Scientist: The target is FAM136A from Eimeriidae, possibly a single domain of it: MASLEETAKVFQGKFESMIRDITILSLPMQKKAFQCCVSCFDSHKGEPENIAECIGQCHEPSQAFNRVLQREVEGLQTTIESCQKICFNRIAPKLESASSQREKTALEEEKDACFVQCFNNGIPVIAEISGRLRRRVAN

The starting nanobody, numbered sequentially along its chain, is: QVQLVESGGGLVQPGGSLRLSCAASRSTLRTYDAGWYRQAPGKERESVASHGIFGFIDYADSVKGRFTISRDNAKNTVYLQMNSLKPEDTAVYYCTTKSFGGPDPSWGQGTQVTVSS

Folding the sequences together gives this model.
């Protein structure tokens, strides 16, 4: 069984890889926003307030996507935290009543194994989030 | 653009403590990774500590047991508690964050930490 540290590193790496992949996929949307901005200067020549409003609208699709991305990541964070909280709440009373170092060590190992399950169960959720985000950026 | 505001640096005696903080601007996206780097005069910038939003924390060997990184995701703020400071810890400390929607890490301006008698 992989250690808690090893498992957490794997989870963090898969999350970072997803963010990197999604960011790369979003680059055409970002390019389109800047092309739109350039056109605002042509469409509203000599009209600085209209140019500013136009530019703001150009960025709305990217901003909307970033809000969705943020929501998905917050949901993932909440999922992992809730799972870890369940682990802690199950084991903390036993640690408070433990009378020997052997018992305390065993309970710490049980807590670590519980946290490992939280991360392992979270890995498929990363893939689900990736799928939703990929479909969103394609549209 | 993300702007990072660092604070908490200063002059301290060996064995003393400092707490650094780094906050993103009020209009920033939530960050998913945060870290502290330091650069001593004449040396390359080195990683000190990093904190992911899922609780993974990593420290340089030279600071393990003395420094503690923490984060407050609701405030987009990361902290570095530095205890048992040594003259070798003297450096400019920089925070960095990675945010959603941007490919490049953001860096703060740095804060000076000086450990001297």
């Amino acid at each position: 069984m992989a250690s808690l540290e090893e498992t957490a590193k794997v989870f963090q790496g898969k999350f970072e890889s997803m963010i990197r992949d999604i960011t790369i996929l979003s680059l055409p949307m970002q390019k389109k926003a800047f092309q739109c901005c350039v056109s605002c200067f042509d469409s509203h020549k000599g009209e600085p307030e209209n140019i500013a409003e136009c530019i703001g609208q150009c960025h709305e699709p990217s901003q909307a996507f970033n809000r969705v991305l943020q929501r998905e990541v917050e949901g993932l964070q909440t999922t992992i935290e809730s799972c870890q909280k369940i682990c802690f709440n199950r084991i903390a009373p036993k640690l408070e009543s433990a009378s020997s170092q052997r018992e305390k060590t065993a309970l710490e190992e049980e807590k670590d194994a519980c946290f490992v399950q939280c991360f392992n169960n979270g890995i498929p959720v990363i893939a689900e989030i990736s799928g939703r985000l990929r479909r969103r950026v394609a549209n | 653009q993300v702007q990072l505001v660092e604070s908490g640096g200063g002059l301290v005696q060996p064995g003393g403590s400092l707490r650094l903080s780094c906050a993103a601007s009020r209009s920033t996206l939530r960050t998913y990774d945060a870290g502290w780097y330091r650069q001593a005069p004449g040396k390359e910038r080195e990683s000190v500590a990093s904190h992911g939003i899922f609780g993974f924390i990593d420290y340089a060997d030279s600071v393990k047991g003395r420094f503690t990184i923490s984060r407050d995701n609701a405030k987009n703020t990361v902290y570095l508690q530095m205890n048992s400071l040594k003259p070798e810890d003297t450096a400019v400390y920089y925070c960095t964050t990675k945010s959603f929607g941007g490919p490049d890490p953001s860096w703060g301006q740095g804060t000076q930490v000086t450990v001297s008698s």

Colleague: All structures and binding effects here come from computational prediction, not laboratory measurement.

Scientist: Take the binder mutations F to S at position 54 and F to L at position 100. Does predicted binding increase, decrease or stay unchanged?

Colleague: It decreases, so the starting sequence stays. F54 in CDR2 rests against the target's F11, F15, L76, Q77 and I80, and F100 in CDR3 against its Q70 and V73. Small, polar serine probably cannot fill that largely hydrophobic patch, but the variant has no reliable pose and neither mutation is isolated.

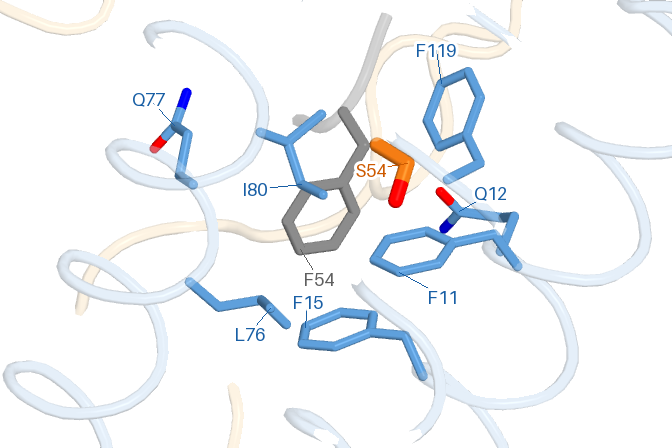
F to S at position 54, overlaid on the parent's pose near target F11, F15 and L76, with the old side chain gray, the new one orange and target residues blue. The close-ups each come from a single predicted structure, whose polar contacts are dashed; the description keeps to bonds found in a majority of the models.

Scientist: True or false: D to E at position 33 with I to V at position 53 changes binding very little.

Colleague: False; predicted binding deteriorates. D33 in CDR1 lies near the target's like-charged E16, and glutamate keeps that charge. I53 touches target Q77 and hydrogen-bonds to it through the backbone; valine offers less surface. Without a dependable pose, either mutation could be responsible.

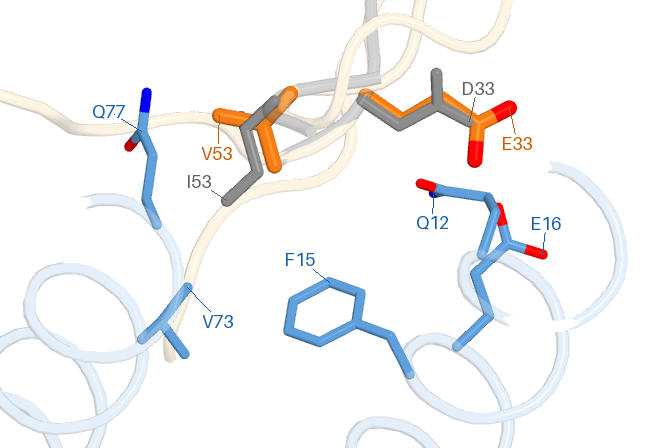
D to E at position 33 and I to V at position 53, with target F15, E16 and Q77.

Scientist: Is a variant with Y to Q at position 32, F to I at position 56 and F to L at position 100 likely to gain or lose affinity?

Colleague: It is predicted to gain a great deal, and becomes the parent sequence. The pose shifts. Position 32 gives up the target's F15 and I19, while L100 and I53 now reach F15. Position 56 keeps target A8 and trades K9 for Q12, and the binder's R30 gains a backbone hydrogen bond to Q77. Some packing on Q77 and I80 goes. Smaller side chains may let the loops settle better, though no single mutation can take the credit.

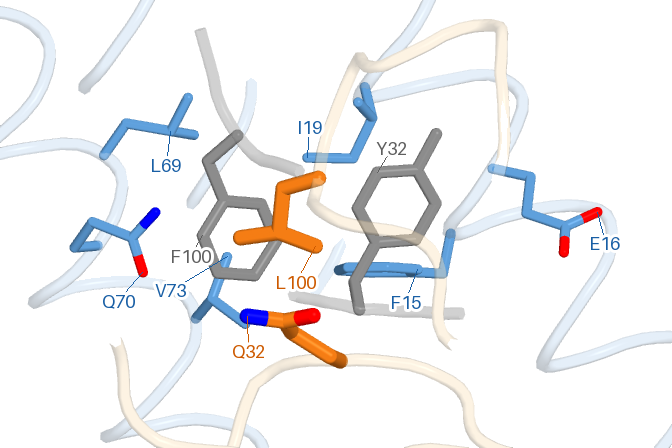
F to L at position 100 and Y to Q at position 32, with target F15, I19 and V73.

Scientist: How would you classify the effect of T to S at position 28 with D to H at position 104?

Colleague: Predicted binding increases, and both are carried forward. Neither position touches the target steadily before or after, so the contacts don't explain the gain.

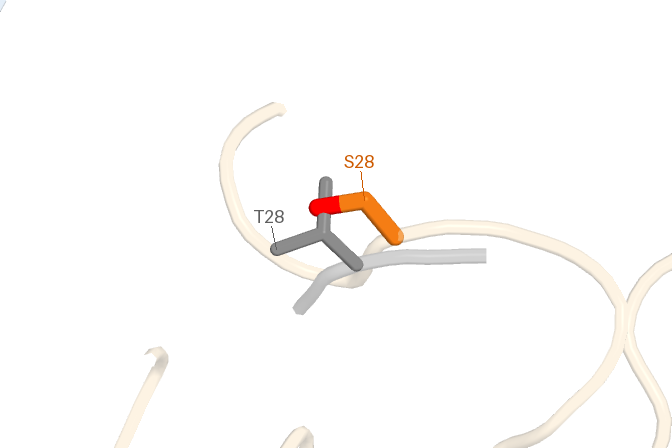
T to S at position 28, with no target residue close enough to draw.

Scientist: Is it true that I to S at position 53, L to M at position 100 and G to W at position 101 make little difference?

Colleague: No; predicted binding deteriorates sharply, and the model cannot place the binder with confidence. In the parent sequence, I53 and L100 both cover target F15, while G101 grazes I19 and T23. Serine may leave a gap, or tryptophan may crowd the helix, but their effects can't be separated.

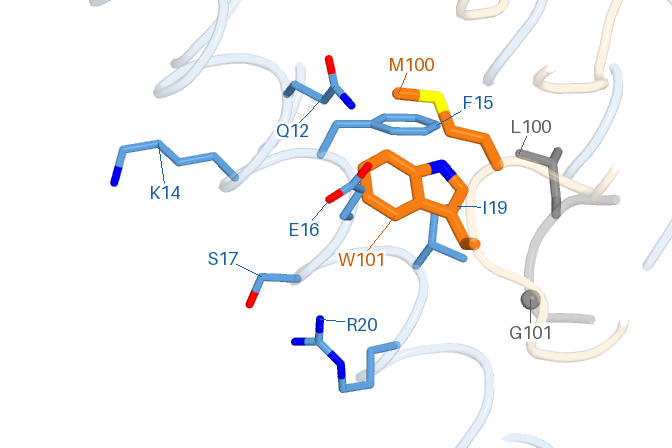
G to W at position 101 and L to M at position 100, overlaid on the parent's pose near target F15, E16 and I19.

Scientist: Would I to V at position 53 with I to F at position 56 gain or lose affinity?

Colleague: It is expected to lose heavily, with no trustworthy pose. Valine shortens the side chain lying on target F15, and phenylalanine restores bulk beside A8 and Q12. Both variants carrying V53 fare badly, although each has a second mutation.

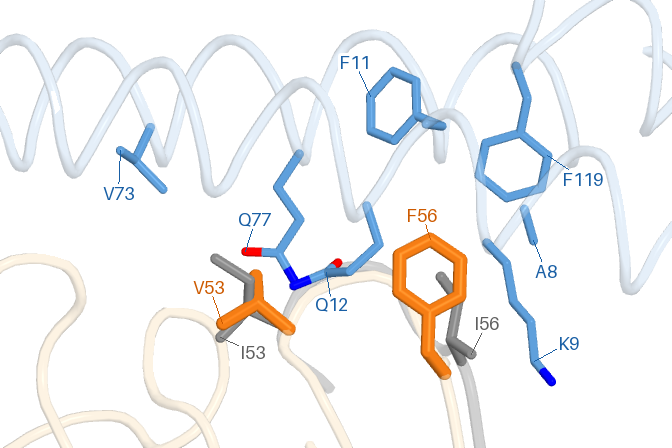
I to F at position 56 and I to V at position 53, with target A8, Q12 and Q77.

Scientist: With L to I at position 29 and G to Q at position 101, is binding higher, lower or unchanged?

Colleague: Higher in the prediction, making this the parent sequence. Where glycine hardly reached the target, Q101 hydrogen-bonds to T23 and leans on L69. That plausibly outweighs a lost salt bridge between binder D58 and target K9. Position 29 makes no steady contact with either side chain, but could contribute indirectly.

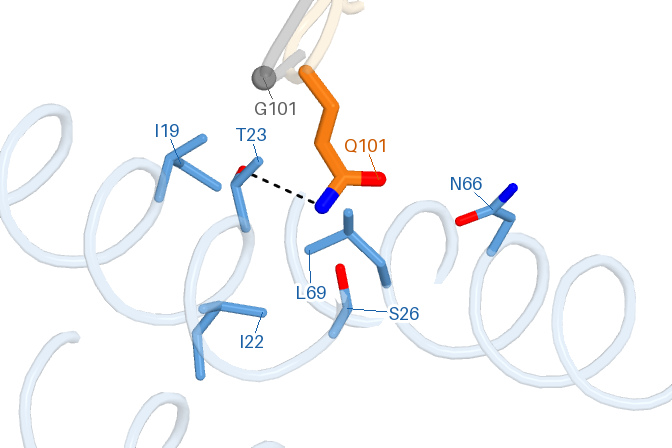
G to Q at position 101, with target T23, N66 and L69.

Scientist: True or false: I to Y at position 53 with Q to F at position 101 leaves binding much the same.

Colleague: False; modelled binding falls steeply, and no convincing pose emerges. Tyrosine may be too bulky where I53 meets target F15 and Q77, and phenylalanine has no amide to bond with T23.

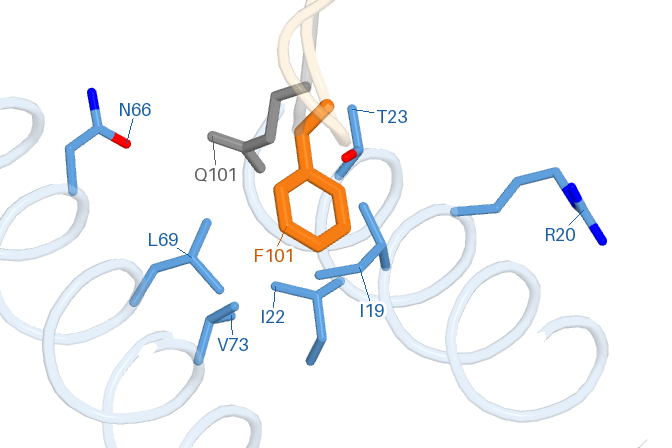
Q to F at position 101, overlaid on the parent's pose near target I19, T23 and L69.

Scientist: Is T to E at position 31 likely to gain or lose affinity?

Colleague: Likely to lose, by the prediction. T31 in CDR1 touches target Q70 and V73 and hydrogen-bonds to Q70. Glutamate keeps the packing, loses the bond and puts its negative charge against the target's E74. Binder R30 leaves E74 for a salt bridge with E81, and I56 reaches target F119, but these apparently don't compensate.

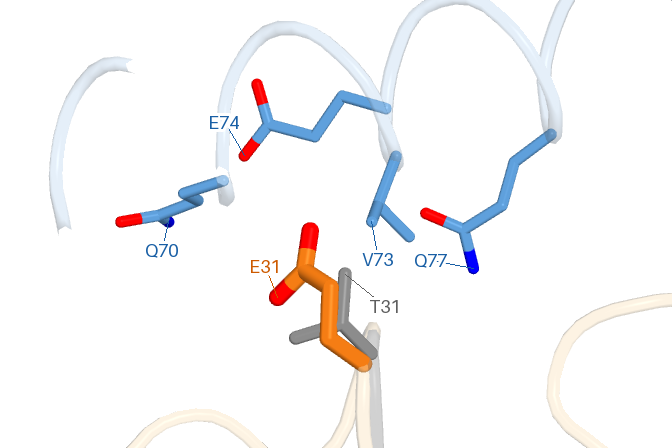
T to E at position 31, with target Q70, V73 and E74.

Scientist: Classify F to L at position 54.

Colleague: A large predicted decrease. Leucine still meets the target's F11, F15 and L76 but no longer Q77. Being hydrophobic seems insufficient here; the broad ring probably fills the site better.

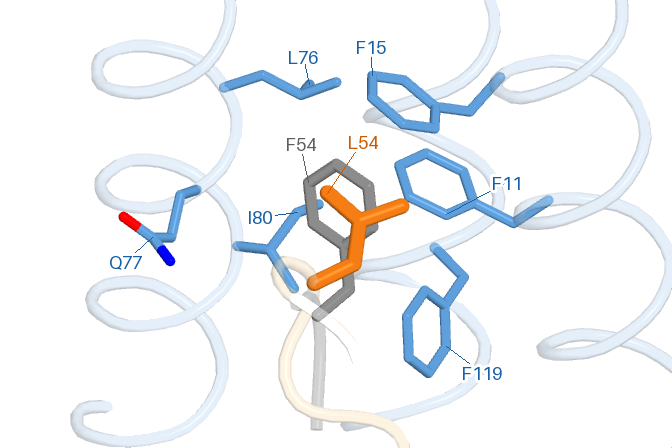
F to L at position 54, with target F11, F15, L76 and Q77.

Scientist: Does Q to F at position 101, on its own, change binding very little?

Colleague: No; computed binding deteriorates greatly. The ring keeps contact with target L69 but loses the hydrogen bond to T23, suggesting that this spot rewards a polar tip. This mutation could also account for much of the loss seen alongside Y53.

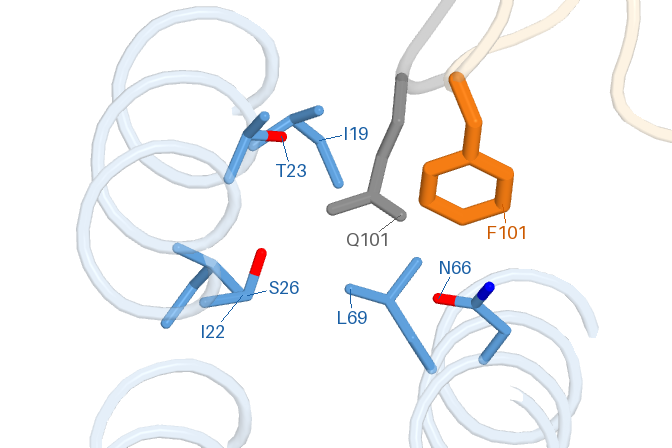
Q to F at position 101, with target I19, T23 and L69.

Scientist: What about R to K at position 30 with F to M at position 54: a gain or a loss?

Colleague: A large predicted loss. Lysine keeps the backbone bond to target Q77, but not arginine's packing on E74 or hydrogen bond to T78. Methionine touches the same target residues as F54, so any cost there may lie in the closeness of the fit. Either mutation could matter.

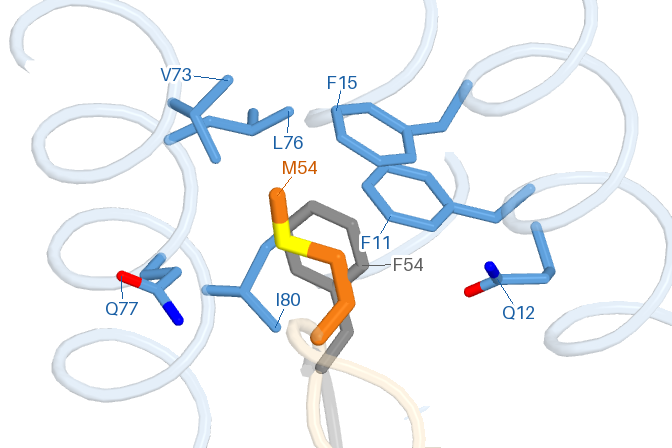
F to M at position 54, with target F11, F15, L76 and Q77.

Scientist: Does F to L at position 54 with L to F at position 100 increase binding, decrease it or neither?

Colleague: It decreases markedly in the model. L54 again misses target Q77. F100 keeps L69 and V73 but leaves F15 for I19 and Q70, while binder Q101 switches its hydrogen bond from T23 to N66. L54 is very costly alone, so we learn only that F100 doesn't rescue it.

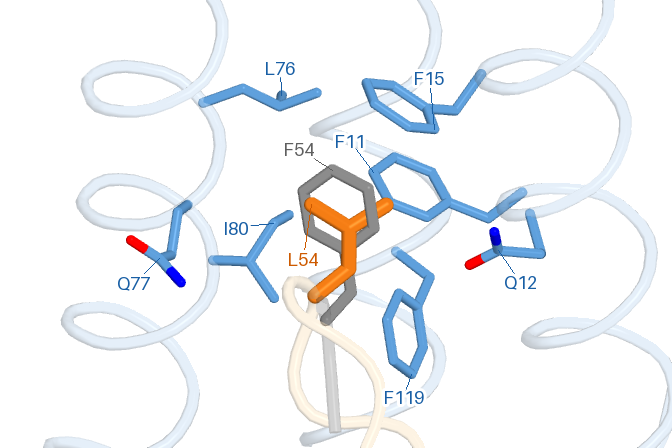
F to L at position 54 in the double variant, with target F11, F15 and L76.

Scientist: True or false: T to Q at position 31 has little effect.

Colleague: False; predicted binding improves, and this becomes the parent sequence. Q31 still sits on target Q70 and V73, and hydrogen-bonds to both Q70's backbone and Q77. Neighboring R30 gains packing on Q77 and salt bridges to the target's E74 and E81. Glutamine seems to offer glutamate's reach without the repulsion.

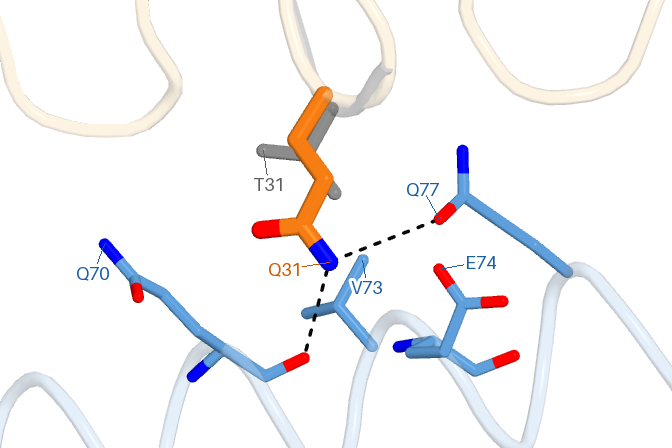
T to Q at position 31, with target Q70, V73, E74 and Q77.

Scientist: Is Q to N at position 31 likely to gain or lose affinity?

Colleague: It is predicted to lose substantially. One methylene shorter, asparagine only brushes target Q70, E74 and Q77, and both hydrogen bonds vanish. Binder R30 also loses its E74 salt bridge and Q77 packing. The amide apparently needs glutamine's length to meet its partners.

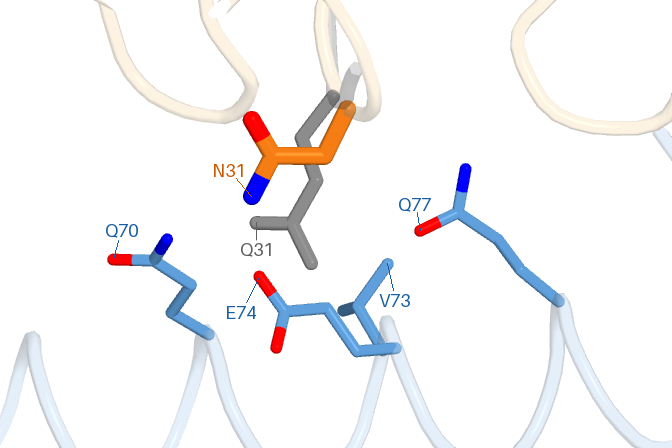
Q to N at position 31, with target Q70, E74 and Q77.

Scientist: Which design comes out best overall?

Colleague: The Q31 variant, which also carries S28, I29, Q32, I56, L100, Q101 and H104. It has a confidently modelled interface and is predicted to bind far better than the start: QVQLVESGGGLVQPGGSLRLSCAASRSSIRQQDAGWYRQAPGKERESVASHGIFGIIDYADSVKGRFTISRDNAKNTVYLQMNSLKPEDTAVYYCTTKSLQGPHPSWGQGTQVTVSS

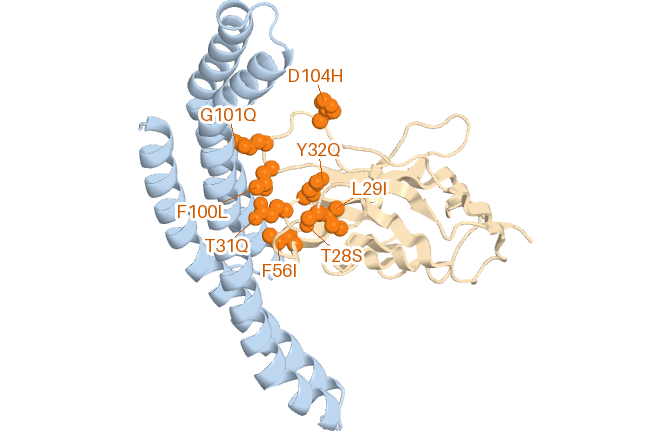
The final complex, with the target pale blue, the binder pale orange and side chains that differ from the start as orange spheres.

Scientist: So what does this target want from a binder?

Colleague: The predictions favor hydrophobic cover for its helical patch around F11, F15, V73 and L76. Binder F54 is the best-supported anchor, accompanied by aliphatic I53 and L100, with I56 on target A8 and F119; those three are only tested in combinations.

Around that core, they favor long polar side chains: R30 for the target's E74 and E81, Q31 for its Q70 and Q77, and Q101 for its T23. They disfavor losing the ring at 54, an acid or a shorter amide at 31, and phenylalanine at 101. Binder D33 and D58 remain near the target's like-charged E16 and E5, and whether removing those charges would help is untested.